# Designing a minibinder against an MGMT family protein

A phenylalanine on one helix of the target, an MGMT family protein from Bacteria candidate phyla, offered a broad hydrophobic surface to an 80-residue minibinder.

Target sequence: MQPRSDFTKAVYAEIAKVPAGSVISYSQLAVWCGHPGAARVVGQIAHFGDPLLPWHRLVYADGRLAHGYVPGGPTQQKQLLIAEGVRFSNDKVIMKEYQL

Starting binder: SPPPSLSGAAAAIEAAEKAIRKKLRKEYLKKKLEELQNNPAAAAELEKKLPPPTPEDDEGPYAGFTVIDMVKLLLKEEDD

Here is the predicted structure of the unmutated complex.
């Protein structure tokens, strides 16, 4: 068992638990999965990982949306979050209200 | 839950679908790896769209880990 593979599986397990109407940050997810400095790697996992998982619920700590979100970039990510009831201020998720 | 005979057929269908999705995902990752390896500028542009490295990244087990490294890791996981 390789440490990097265990992290990927942990990230999959944790993002799968984020319910509709809530968000989590890249750094928060990295911490929850055991590697506090690995927000960049979480971003890589989100980009190339299992597309059936709710990656649109993953945002920056200040509520900014991901330019690397697939498909459709931050515009598509915003539409999905709005459909789930997430609200925005100045194009950022209101993290105080929606962050787990 | 379905009857035992229907449960057995449903389980077999799910396993076949899972195998097909796994094969398609492996093919996708192989194609993506080739694209990024053959176009370093595209790989660099993708790196800019993802969260930037932190000082902890530079000192941790993921120091220097690239989008190409991630695709390779995910391909290895699909082989396992």
């Amino acid at each position: 068992m390789q440490p990097r593979s265990d992290f990927t599986k942990a990230v999959y397990a944790e993002i799968a638990k984020v319910p509709a109407g809530s968000v989590i940050s890249y750094s928060q997810l990295a911490v929850w999965c055991g590697h506090p400095g690995a927000a960049r790697v979480v971003g890589q996992i989100a980009h190339f990982g299992d597309p059936l998982l709710p990656w649109h619920r993953l945002v920056y700590a200040d509520g900014r949306l991901a330019h690397g979100y697939v498909p459709g970039g931050p515009t598509q990510q915003k539409q999905l979050l709005i459909a789930e009831g997430v609200r925005f201020s100045n194009d950022k998720v209101i993290m105080k209200e929606y962050q787990l | 839950s379905p009857p035992p005979s229907l449960s057995g057929a449903a389980a077999a269908i799910e396993a076949a679908e899972k195998a097909i999705r796994k094969k398609l995902r492996k093919e996708y990752l192989k194609k993506k790896l080739e694209e990024l390896q053959n176009n370093p500028a595209a790989a660099a542009e993708l790196e800019k769209k993802l969260p930037p490295p932190t000082p902890e990244d530079d000192e941790g087990p993921y120091a220097g880990f690239t989008v190409i490294d991630m695709v390779k890791l995910l391909l290895k996981e699909e082989d396992d």

Three binder helices surrounded this residue, target Phe48, while binder loops reached toward target Arg4 and Arg40. All structures and effects of replacements described here were computed, not measured. Each variant was made from the working design, the best up to that point, and compared with it.

## Leu50Ala and Glu56Ser

Together, Leu50Ala and Glu56Ser weakened the predicted association. The binder's loop residue Leu50 had rested on target Gly43, Gln44 and His47, and its helix 3 residue Glu56 on target Gly37. The variant could not be placed reliably, and neither shortened side chain could be blamed alone.

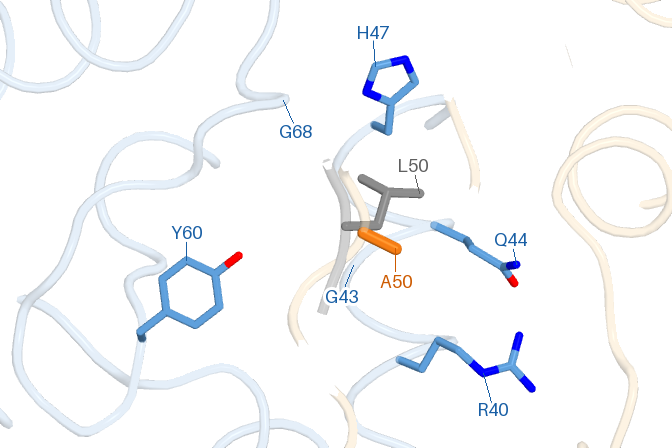
Leu50Ala, with the old side chain gray, the new one orange, and target residues including Gly43, Gln44 and His47 blue. Dashes in these pictures mark polar contacts in a single prediction; the text counts only contacts that most of the models share.

## Leu73Phe

Leu73Phe was expected to compromise binding. Leucine, on binder helix 4, had lain against target Arg4. With phenylalanine no dependable complex emerged, perhaps because the rigid ring needed more room.

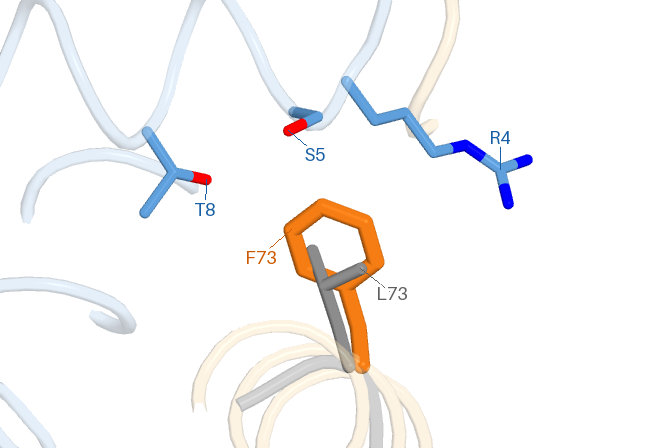
Leu73Phe beside target Arg4, Ser5 and Thr8.

## Phe65Trp

With Phe65Trp applied, modelled binding was reduced. This binder loop residue had contacted target Arg4 and Val41, its backbone hydrogen-bonding to target Arg40 and Gln44. The larger indole may have fitted poorly, though its placement was uncertain.

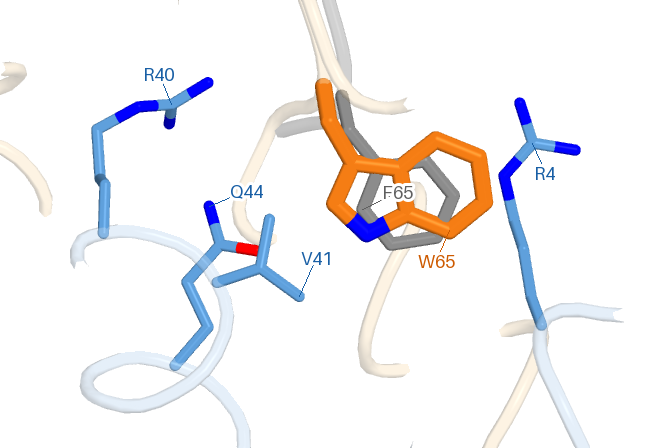
Phe65Trp with target Arg4, Arg40, Val41 and Gln44.

## Leu50Phe

Incorporating Leu50Phe left predicted affinity about the same. The ring covered target Gly43, Gln44 and His47, as leucine had. Binder Asp58 gained a salt bridge to target Arg40, while binder Pro51 left target Gly43. The replacement was not kept.

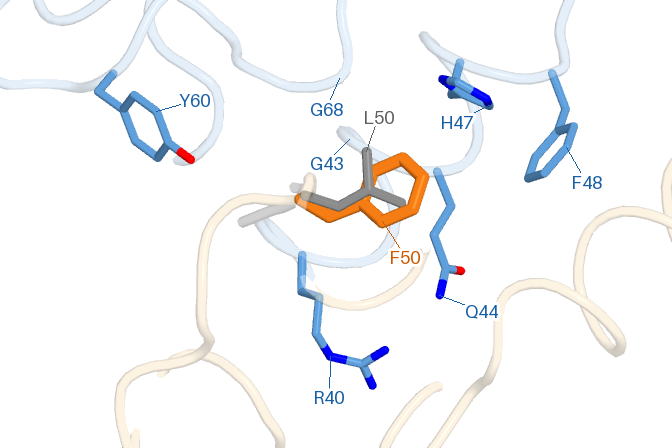
Leu50Phe near target Gly43, Gln44 and His47.

## Tyr62Ile

Tyr62Ile gave a predicted loss of affinity. The binder's loop tyrosine had nestled among target Arg4, Phe7, His35, Ala38 and Val41. No trustworthy arrangement was found with isoleucine, whose short, branched shape probably could not substitute for a flat ring.

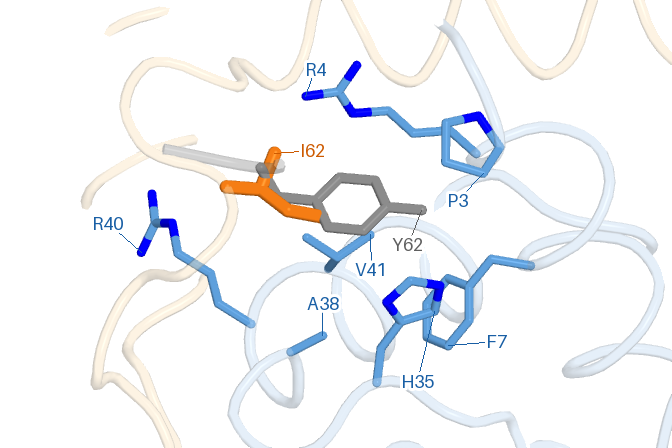
Tyr62Ile among target Arg4, Phe7, His35 and Val41.

## Phe65Ser

Phe65Ser was classed as affinity-lowering in the prediction. Its binding geometry was unresolved, but a small, polar serine would offer little of the surface that phenylalanine had laid against target Arg4 and Val41.

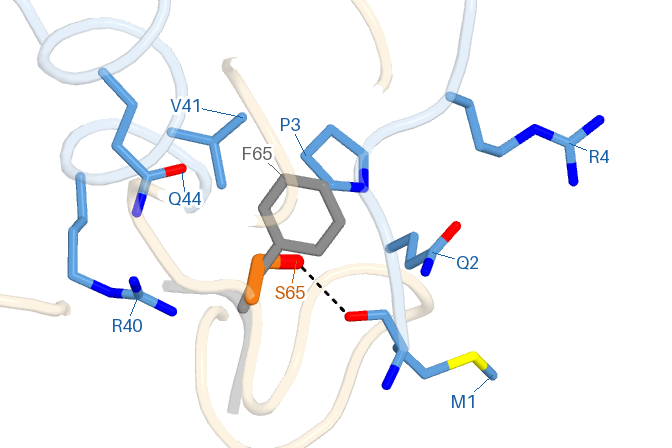
Phe65Ser with target Arg4, Arg40, Val41 and Gln44.

## Leu29Arg and Pro52Leu

Relative to the working design, Leu29Arg with Pro52Leu weakened the computed association. Leu29, on binder helix 1, had only grazed target Phe48, as the binder's loop residue Pro52 had target Arg40. The variant had no reliable placement, and such faint contacts did not explain the loss.

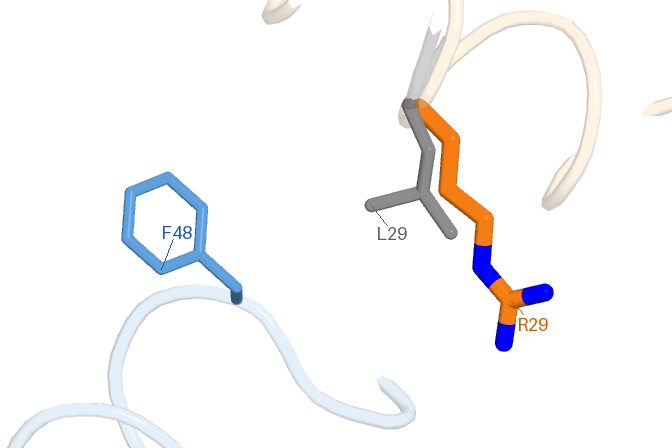
Leu29Arg near target Phe48, with the variant laid onto the earlier design's pose.

## Glu47Tyr

Glu47Tyr was predicted to impair binding. Glutamate, on binder helix 2, had scarcely reached target Gln44. The tyrosine complex was too uncertain to interpret, leaving the cause open.

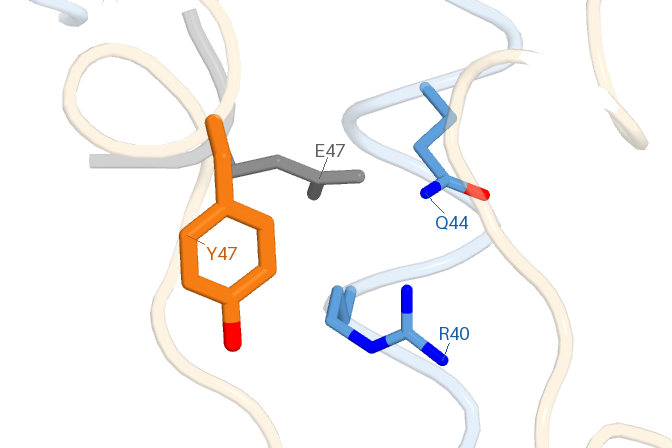
Glu47Tyr beside target Arg40 and Gln44.

## Leu36Glu

With Leu36Glu in place, expected binding fell. Leucine on binder helix 1 had helped cover target Phe48. The variant lacked a convincing bound arrangement, plausibly because burying a carboxylate against a nonpolar ring is costly.

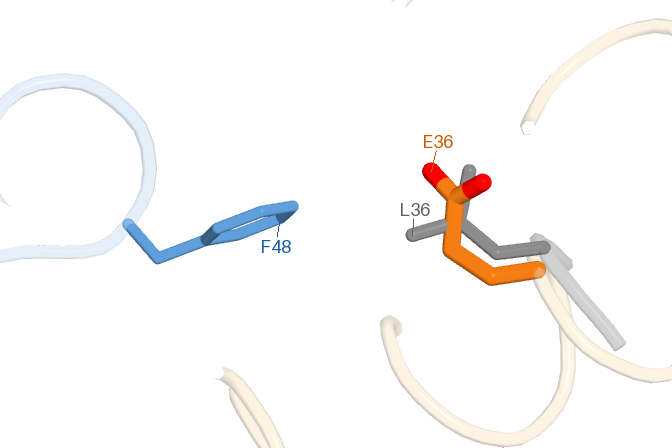
Leu36Glu next to target Phe48.

## Arg25His

Incorporating Arg25His greatly boosted predicted affinity, and this variant became the working design. Like arginine, histidine on binder helix 1 hydrogen-bonded to the backbone of target Phe48 and Gly49 and leaned on target Gly49 and Pro51. Binder Leu29 now settled against target Phe48. The shorter side chain may have let the helix sit more snugly, although the contacts hardly explained so large a gain.

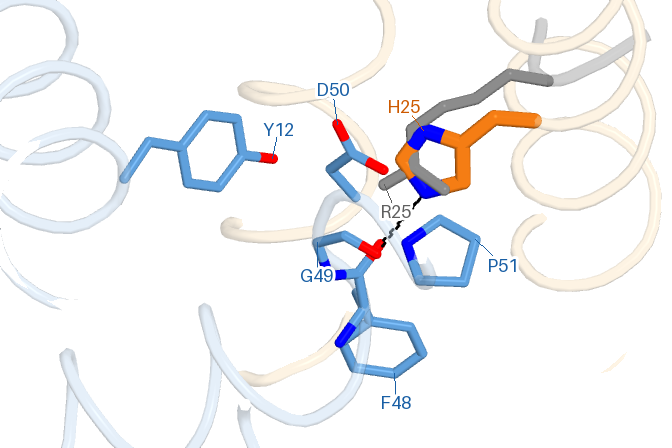
Arg25His with target Phe48, Gly49 and Pro51.

## Thr66Val and Leu73Ala

Thr66Val with Leu73Ala gave roughly equal predicted affinity and was not adopted. Binder loop position 66 stayed marginal near target Gln44, while alanine gave up leucine's contact with target Arg4. Hydrogen bonds to target Arg4 and Ser5 vanished, perhaps offset by binder Asp58 forming a backbone hydrogen bond with target Gly37 and a salt bridge with target Arg40.

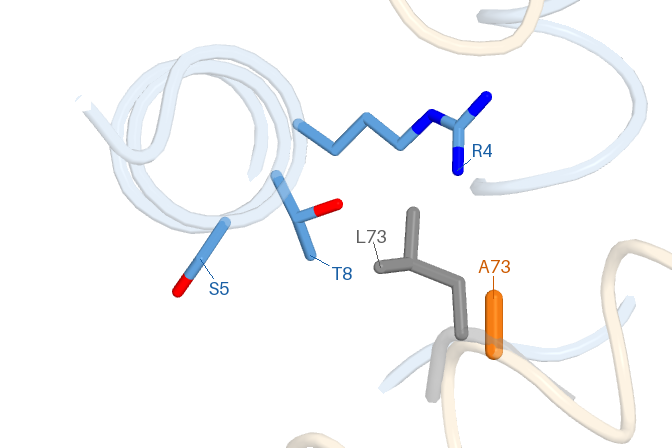
Leu73Ala beside target Arg4, Ser5 and Thr8.

## Leu36Phe and Leu50Ala

The pair Leu36Phe and Leu50Ala was computed to be affinity-lowering. Binder position 36 still met target Phe48, but position 50 exchanged target Gln44 and His47 for target Tyr69. Alanine may have been too small for leucine's patch, though its effect was not isolated.

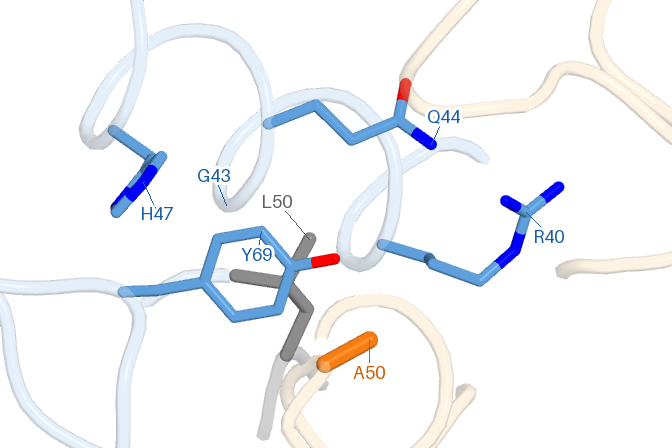
Leu50Ala with target Gln44, His47 and Tyr69.

## Phe65Glu

Phe65Glu weakened the modelled association. Glutamate formed a salt bridge with target Arg4 and kept the backbone hydrogen bond to target Arg40, but lost the one to Gln44. Binder Leu36 also left target Phe48. Pairing charges apparently could not repay the loss of the ring.

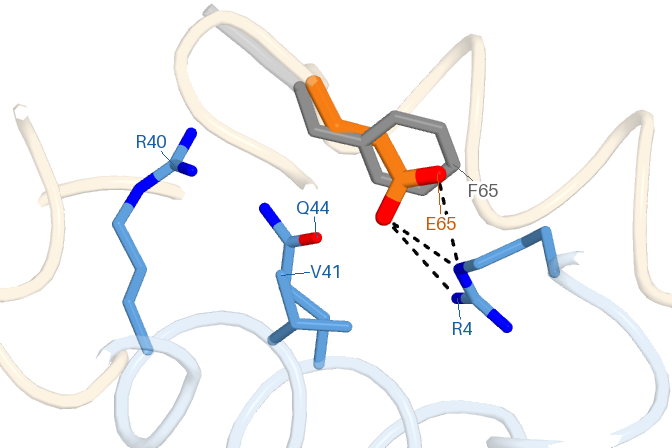
Phe65Glu near target Arg4, Arg40 and Gln44.

## Lys32Gln and Tyr62Phe

Lys32Gln with Tyr62Phe was expected to improve binding, and both were carried forward. Glutamine on binder helix 1 maintained contact with target Phe48. Phenylalanine stayed against target Arg4, Phe7 and Val41, lost tyrosine's hydrogen bond to the target Pro3 backbone, and bonded through its own backbone to target Arg40. Contact with target His35 passed to binder Pro61. The hydroxyl seemed dispensable, but neither replacement could be credited alone.

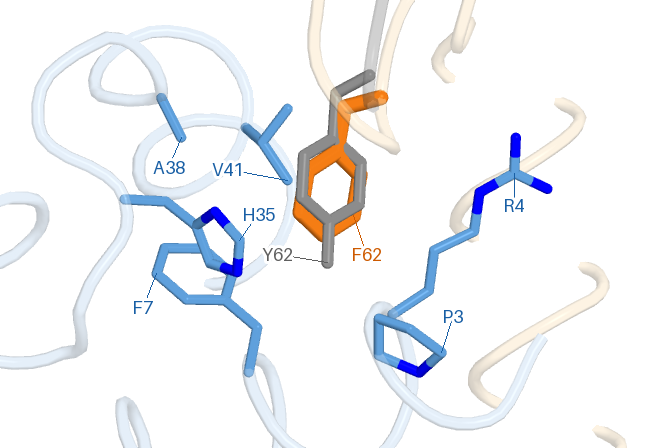
Tyr62Phe among target Pro3, Arg4, Phe7, His35 and Val41.

## Leu50Phe in the changed background

With Leu50Phe applied this time, predicted binding was enhanced, and the working design took it up. The ring again covered leucine's patch of target Gly43, Gln44 and His47. Binder Glu77 regained packing against target Ser5, while binder Pro51 left target Gly43. Since this replacement had earlier been neutral, its value apparently depended on the surrounding sequence.

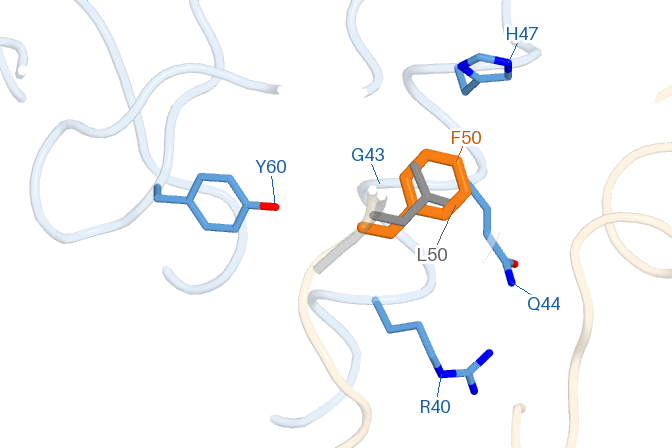
Leu50Phe near target Gly43, Gln44 and His47.

## Leu29Met and Phe50Asp

Incorporating Leu29Met and Phe50Asp sharply reduced predicted affinity. Methionine still touched target Phe48. Aspartate abandoned the ring's patch and hydrogen-bonded to target Tyr60 and the backbone of target His67 and Gly68, where binder Lys49 lost its packing. The new polar bonds probably could not replace buried nonpolar surface, although methionine may have shared the blame.

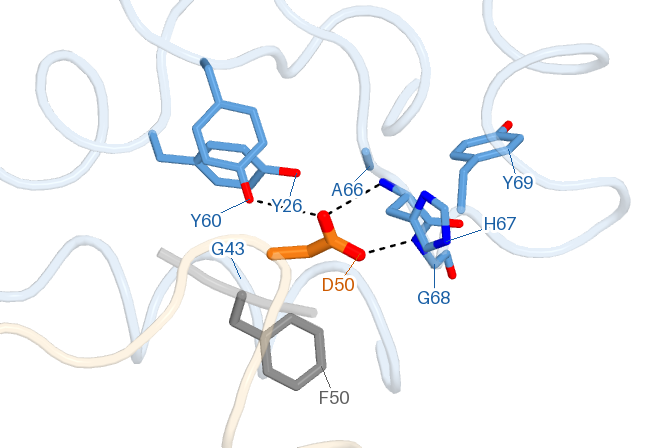
Phe50Asp with target Tyr60, His67 and Gly68.

## Leu46Met and Leu74Met

Leu46Met with Leu74Met brought a computed affinity loss. On binder helix 2, position 46 stayed against target His47 and Phe48. On helix 4, position 74 extended its reach from target Phe48 to Thr8, Ile45 and Gly49 as well, while binder Leu36 lost that ring. Wider contact did not help, possibly because flexible methionines cost more to immobilize.

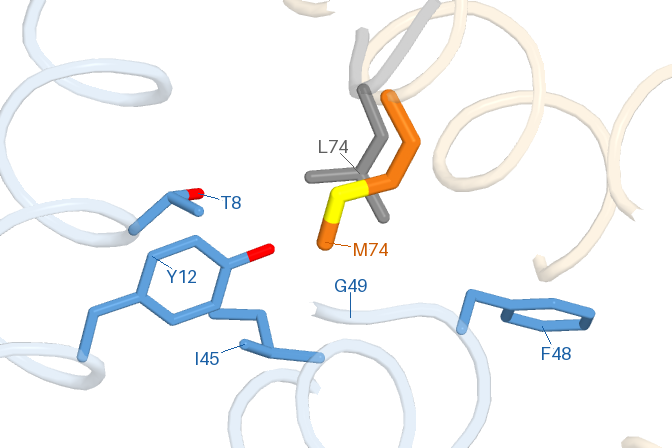
Leu74Met among target Thr8, Ile45, Phe48 and Gly49.

## Thr54Val

Thr54Val was predicted to be affinity-lowering. The binder's loop threonine had hydrogen-bonded to the backbone of target Gly37, whereas valine merely touched that residue. Binder Asp57 also lost its salt bridge to target Arg40. Because threonine and valine have similar shapes, the missing hydroxyl was the likely cause.

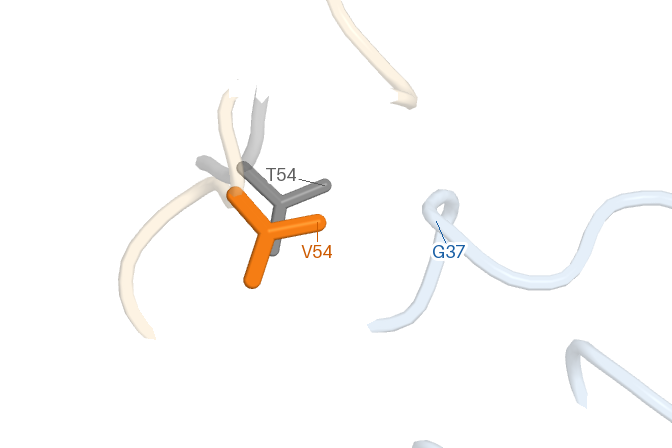
Thr54Val beside target Gly37.

## Leu46Ala and Pro51Arg

Leu46Ala with Pro51Arg greatly weakened the predicted association. Alanine lost leucine's hold on target His47 and Phe48. The binder's loop proline had fitted against target Tyr26, Ala39, Arg40 and Tyr60, whereas arginine put a positive charge near target Arg40. Lost packing and repulsion may both have contributed.

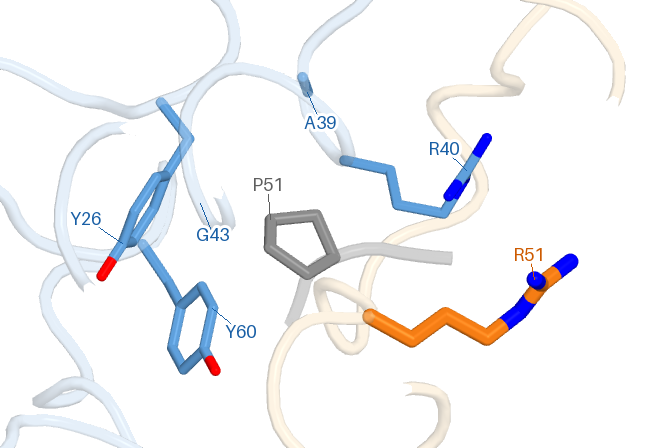
Pro51Arg with target Tyr26, Ala39, Arg40 and Tyr60.

## The resulting design

The best design combined Arg25His, Lys32Gln, Leu50Phe and Tyr62Phe. Its interface was modelled with confidence, and its predicted binding was far better than at the start.

Final binder: SPPPSLSGAAAAIEAAEKAIRKKLHKEYLKKQLEELQNNPAAAAELEKKFPPPTPEDDEGPFAGFTVIDMVKLLLKEEDD

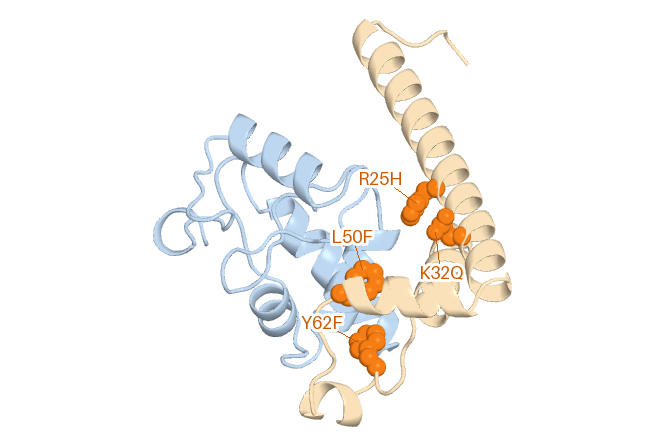
The final complex, with the target pale blue, the binder pale orange and the replaced side chains as orange spheres.

## What the target favored

The predictions favored a largely hydrophobic collar around target Phe48, formed by binder Leu29, Leu36, Leu46, Val67, Val71 and Leu74 together with Gln32. Beside it, histidine suited binder position 25, where it bonded to the target backbone.

In the binder's loops, they favored phenylalanine at 50, over target Gly43, Gln44 and His47, once the other replacements were present. Near target Arg4 they favored an aromatic ring at 62 and phenylalanine in particular at 65. A hydroxyl at binder position 54 suited target Gly37, with binder Pro51 and Asp57 meeting target Arg40 nearby.

They argued against glutamate at binder position 36, tyrosine at 47, valine at 54, isoleucine at 62, phenylalanine at 73, and tryptophan, serine or glutamate at 65. On the weaker evidence of paired replacements, they also discouraged small or acidic side chains at 50, changes to the leucines around target Phe48, and positive charge facing target Arg40.